Researcher: How does a binder grip an exposed strand edge flanked by lysines and a glycine-rich loop, with only a modest hydrophobic patch nearby? That is the site on the DUF1540 domain-containing protein from Candidatus Firestonebacteria.

The target is: MKETMIKDCIFESCSYNENKKCQASTVNVGDGNHPRCDTFVAGKIKVKGGDSKTAGRVGVCKVKKCSHNVSLRCTAGVIDMGFHEKHPDCLTFYAE

The starting minibinder is: SELWLEIEWDADVELKEVPRVLSAVTPQFSGLAPPLVEALNEIAFSEDSDLTKIINLSDGSVWKLERRDEDGKIRIVLRRIRN

Here is the predicted structure of the unmutated complex.
Amino acid sequence: MKETMIKDCIFESCSYNENKKCQASTVNVGDGNHPRCDTFVAGKIKVKGGDSKTAGRVGVCKVKKCSHNVSLRCTAGVIDMGFHEKHPDCLTFYAE
Amino acid sequence: SELWLEIEWDADVELKEVPRVLSAVTPQFSGLAPPLVEALNEIAFSEDSDLTKIINLSDGSVWKLERRDEDGKIRIVLRRIRN
């Protein structure tokens, strides 16, 4: 079973962001009503490391209304993160 | 797999940002014990530009901490060299 990965994140003011790529091992999505990145760290200090095979992996997605969400896991295969109200949000979110 | 951490910033960034960011990202790095966090902060506040330190933890692990200042950027790398 393939894990869903973040392709690009254009929120470059995140400490995990390097050239629009997320360097966090696991990213969680959702803050109740919105598909917000729950892993975001504001800062000009850039951080990376850990197991590079898992960088940018989507872990838990709490947005149950998303058509890609199956039992709190994203099934989209790949997602993009972008701006919404000064915060990185999942742009791949889709609700019928 | 080998746990390691890299942090990098432009030299004009306020030094107080280092401990704030390290605290916020620590949960992503399960092997980042408090003595390693303390060492990272200490080397970030150092006036010396090219430093290497070896850190022996009580669990027997050995870590290498390196700082390099280059092209207006400060880069710090922490690697486990013995488990």

Modeller: The binder's first strand pairs with target K46 and K48, while its first helix covers target Y16, V41, I45 and V47. Every structure and binding outcome here is computed, and none is measured.

Researcher: With F29R, just past that helix, is the mutant predicted to bind more strongly or more weakly?

Modeller: Far more weakly. Binder F29 rests against target V47, K48, G49 and G50. With arginine, no reliable complex emerges, perhaps because a positive charge suits neither the valine nor the nearby lysine.

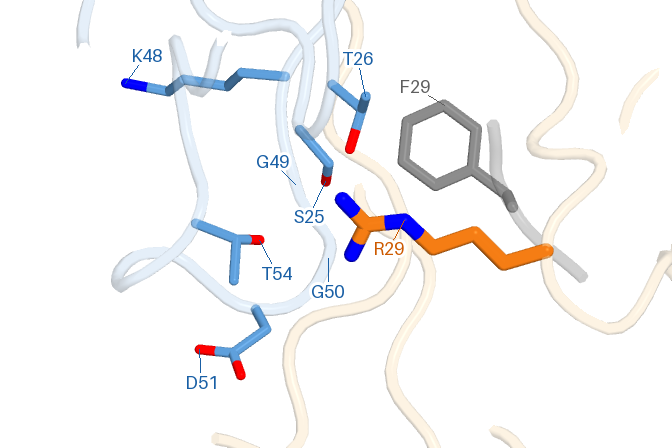
F29R overlaid on the earlier pose near target K48, G49 and G50, with old side chains gray, new ones orange and target residues blue. These views use one predicted model apiece and draw its polar contacts as dashes; a bond that most other predictions lack is treated as absent in the text.

Researcher: Can a mutant with E6N, V18S and Q28R out-bind the baseline?

Modeller: No, its prediction falls far short. In the baseline, E6 pairs with target K48, V18 touches target I45, and Q28 meets target Y16 and hydrogen-bonds to the S25 and T26 backbone. The mutant's placement is uncertain, and no single edit can be blamed.

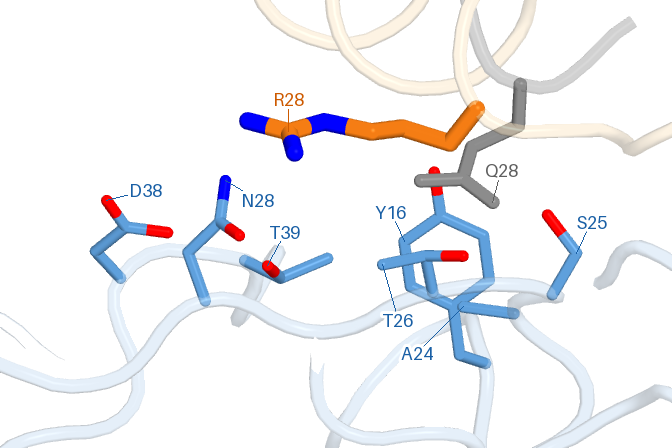
Q28R near target Y16, S25 and T26.

Researcher: Does E17A, in the helix, help or hurt?

Modeller: It hurts predicted binding. Glutamate lies against target I45, which alanine hardly reaches. The longer side chain probably helps cover that isoleucine.

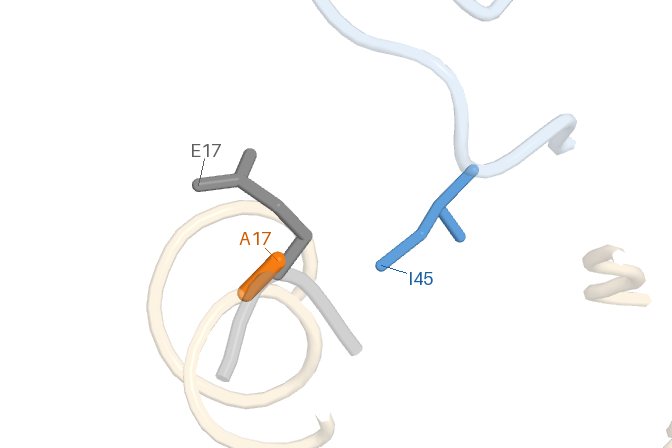
E17A beside target I45.

Researcher: Does R20K, one turn along, improve binding?

Modeller: No, modelled binding drops. Arginine hydrogen-bonds to the backbone of target A42. Lysine keeps the charge but finds no lasting partner, and binder E17 loses target I45.

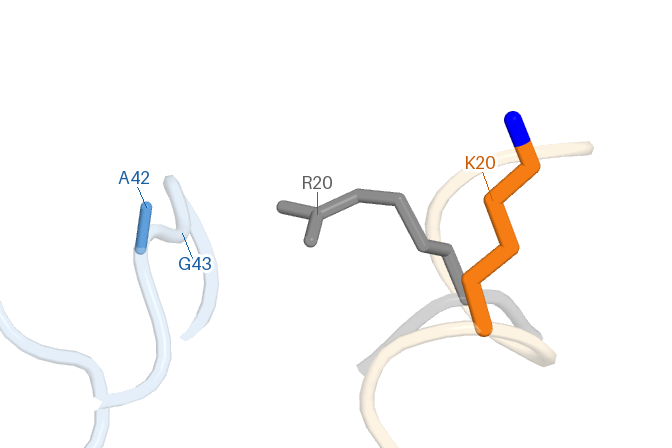
R20K near target A42 and G43.

Researcher: Would R20N make a stronger or weaker binder?

Modeller: Weaker, by prediction. Asparagine can donate hydrogen bonds but is probably too short to reach target A42. Binder E17 again leaves target I45, and a new contact between binder L3 and target D51 does not compensate.

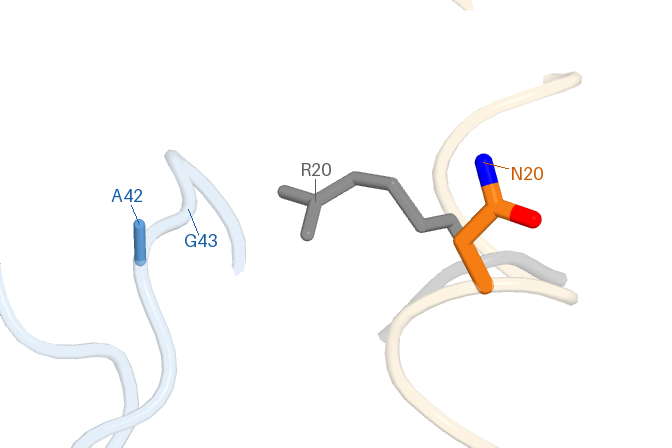
R20N near target A42 and G43.

Researcher: Can R20Y beat the baseline?

Modeller: No, it is predicted to fall short. Tyrosine only grazes target A42. Binder L3 gains target D51, but binder V13 and E17 both lose target I45. These substitutions suggest that arginine's reach and guanidinium group matter together.

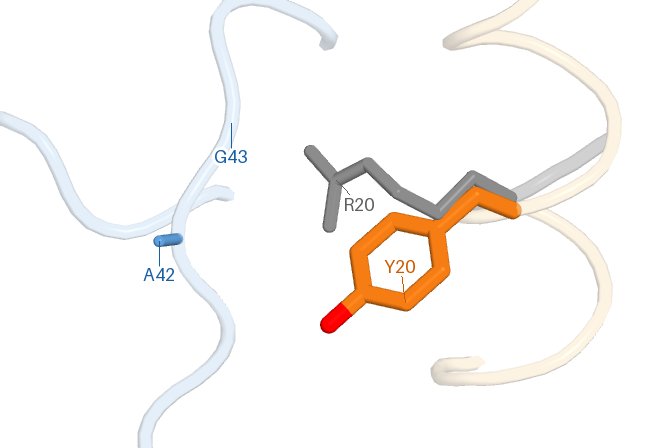
R20Y near target A42 and G43.

Researcher: Is E8P, in the first strand, a help or a hindrance?

Modeller: A severe hindrance in the prediction. Binder E8 pairs backbone to backbone with target K46. Proline lacks an amide hydrogen and distorts strands, which may explain why no dependable pose remains.

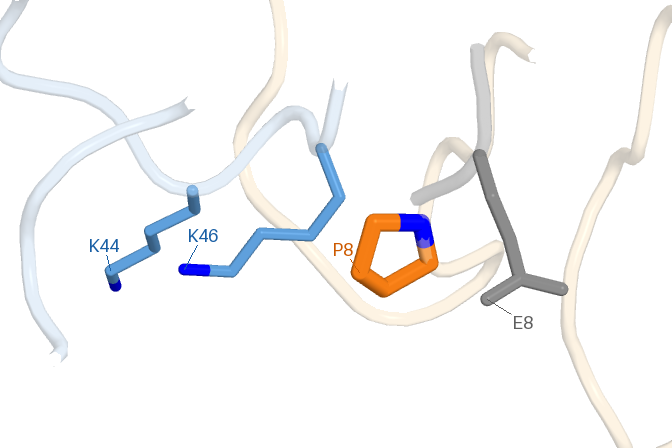
E8P overlaid on the earlier pose near target K44 and K46.

Researcher: Do L5I, V18T and Q28Y together improve binding?

Modeller: No, expected binding falls sharply, with no convincing complex. Binder L5 only brushes target K48. Threonine adds polarity where V18 meets target I45, and tyrosine replaces the amide that bonds to target S25 and T26. Their effects cannot be separated.

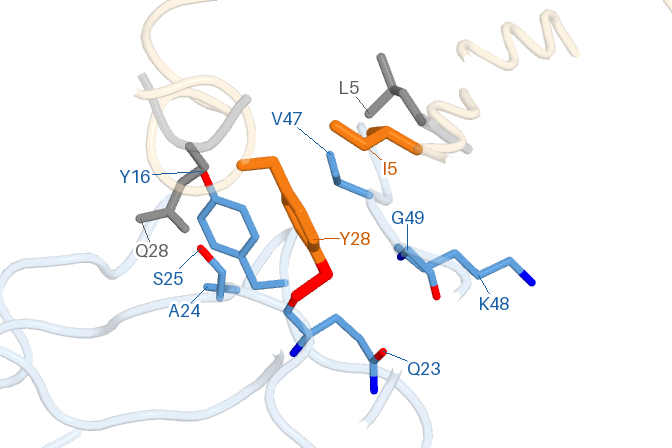
Q28Y and L5I near target Y16, S25, V47 and K48.

Researcher: Stronger or weaker with L5R, E6F and E8D?

Modeller: Much weaker, as modelled, and the pose becomes uncertain. These edits alter the strand that pairs with target K46 and K48. Added positive charge near lysines, or aspartate's poor fit to strands, could contribute.

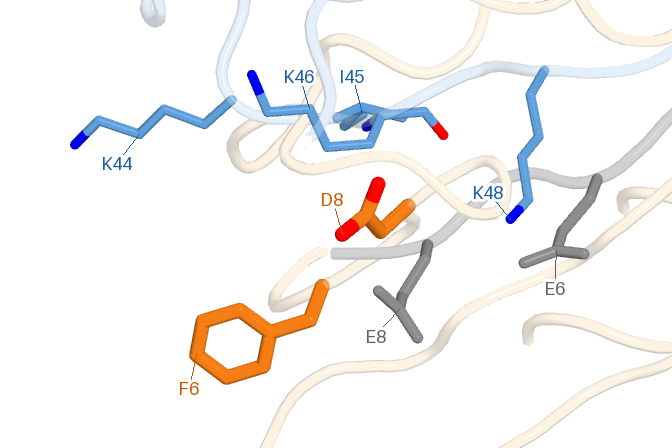
E6F and E8D overlaid on the earlier pose near target K46 and K48.

Researcher: Can S1Y, W4Q and F29D out-bind the baseline?

Modeller: No, the prediction is weaker. Position 1 loses its faint touch on target D51, while Q4 keeps the backbone bond to target G50. D29 abandons the surface that phenylalanine covered, and binder V13, E17 and Q28 lose packing. That lost coverage is a plausible cause, though not isolated.

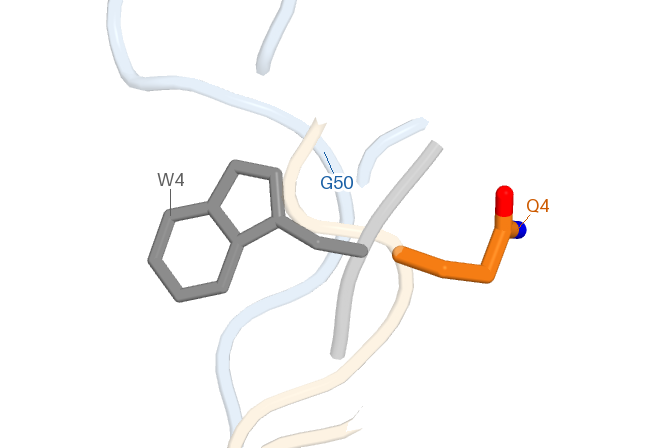
W4Q beside target G50, with the old binder overlaid on the new pose.

Researcher: Does F29Y help or hurt?

Modeller: It helps predicted binding and becomes the baseline. Tyrosine keeps a ring against target V47 and G49 but no longer packs against K48 or G50. Its hydroxyl may suit a partly exposed spot, though the contacts do not explain the gain.

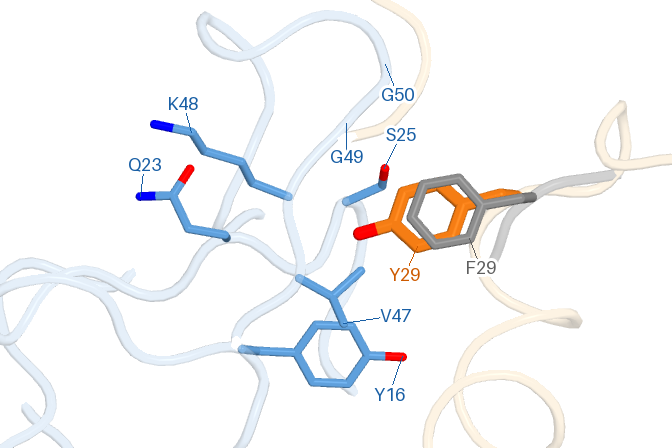
F29Y near target Y16, V47 and G49.

Researcher: Do A11S, P27R and Y29M improve on that?

Modeller: Yes, computed binding rises, and all three carry into the baseline. Positions 11 and 27 have no lasting target contact before or after, while M29 lies against target G50 instead of V47 and G49.

Elsewhere, binder W4 gains a hydrogen bond to the target S52 backbone, Q28 bonds to target Y16, and V21 reaches target V41. Binder V13, E17 and V25 lose contact with target K44, I45 and Y16, respectively. Removing a helix proline might let the binder resettle, but no edit earns individual credit.

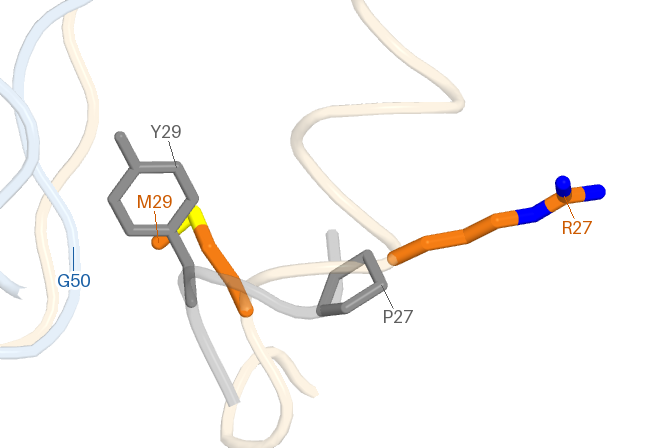
Y29M and P27R, with target G50 drawn and the old binder overlaid on the new pose.

Researcher: Would E2N, near the amino terminus, be stronger or weaker?

Modeller: Neither: predicted binding is comparable, and the baseline stays. Glutamate makes a backbone bond with target D51 and packs against K53, whereas asparagine merely skims target G50 to S52. Those glutamate contacts appear dispensable.

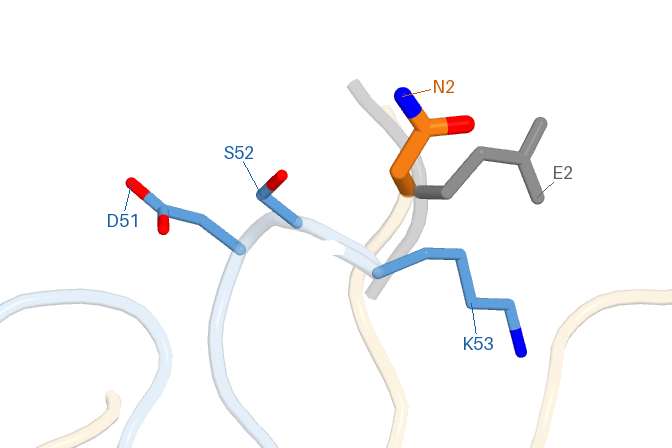
E2N near target D51, S52 and K53.

Researcher: Can E2I, L5Y and E8Y beat the baseline?

Modeller: No, they fall short in the prediction. I2 loses the bond to target D51. Y5 gains packing on target G49 and G50, while Y8 keeps its backbone pairing with target K46, packs against it and bonds to target E18. Binder V25 replaces V21 on target V41. The contacts leave the decline unexplained, though removing glutamates near target lysines may cost electrostatic attraction.

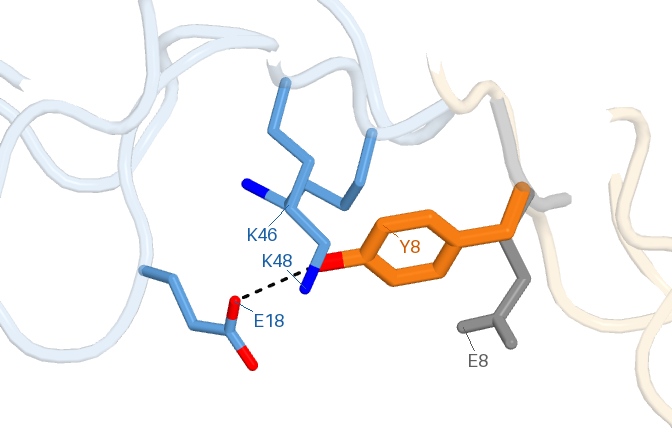
E8Y near target E18, K46 and K48.

Researcher: Do W9F, Q28E and S46N help or hurt?

Modeller: They hurt predicted binding badly. F9 still meets target I45, and binder position 46 stays out of contact. E28 loses glutamine's hydrogen bonds to target Y16 and the T39 backbone, and binder L3 and I7 lose target D51 and V47. An acid near target D38 is a suspect, but is not tested alone.

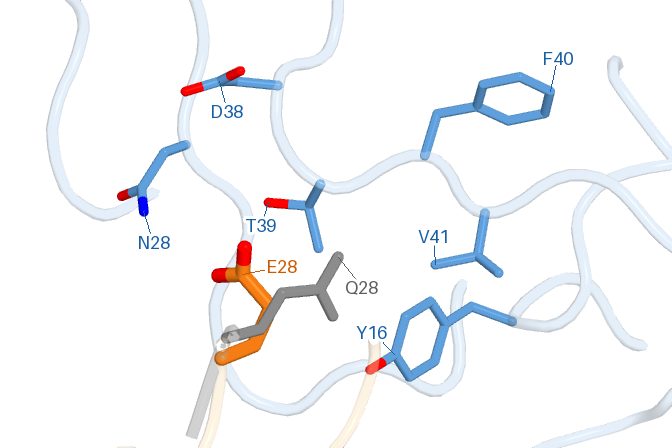
Q28E near target Y16, D38 and T39.

Researcher: Does W4N, just before the first strand, improve binding?

Modeller: No, modelled binding drops steeply. Asparagine keeps the backbone bond to target G50 but loses tryptophan's packing on target K48 and G49 and its bond to S52. Backbone pairing alone seems insufficient here.

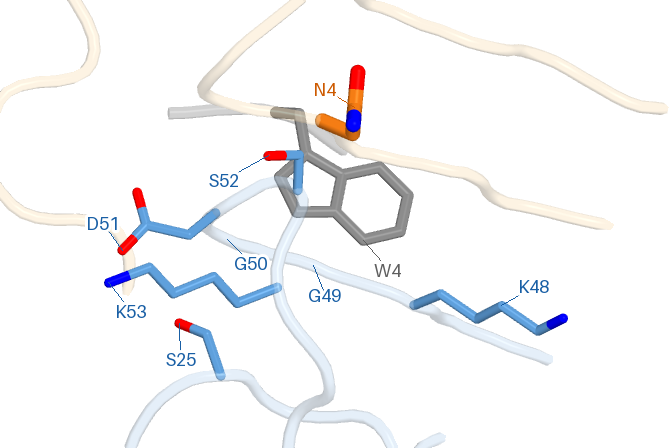
W4N near target K48, G49, G50 and S52.

Researcher: Which design is best overall?

Modeller: The one carrying A11S, P27R and F29M relative to the start. It is predicted to bind far better, with a confidently modelled interface.

Its sequence is: SELWLEIEWDSDVELKEVPRVLSAVTRQMSGLAPPLVEALNEIAFSEDSDLTKIINLSDGSVWKLERRDEDGKIRIVLRRIRN

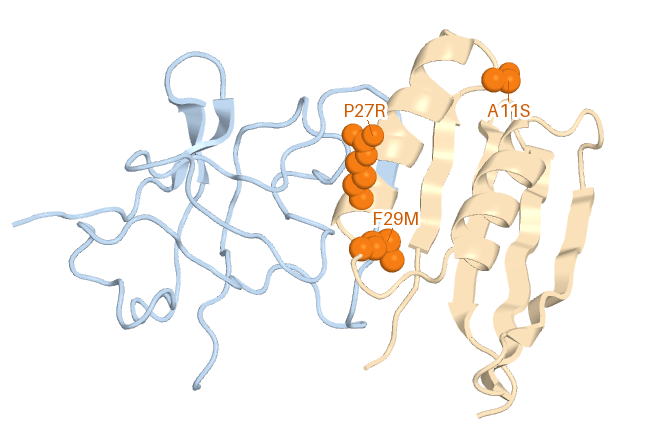
The final complex, with the target pale blue, the binder pale orange and side chains changed from the start as orange spheres.

Researcher: What does this target want from a binder?

Modeller: The predictions favor an unbroken strand pairing binder E6 and E8 with target K48 and K46, with tryptophan at 4 against the glycine-rich loop. Nonpolar binder I7, W9, V18, V21, A24 and V25 cover target V41, I45 and V47, though none is varied alone.

They also favor arginine at binder position 20 for the target A42 backbone, glutamine at 28 for target Y16 and T39, and a sizeable uncharged side chain at 29. Binder position 2 tolerates asparagine. They disfavor proline at 8, charge at 29, asparagine at 4 and, in the starting design, alanine at 17.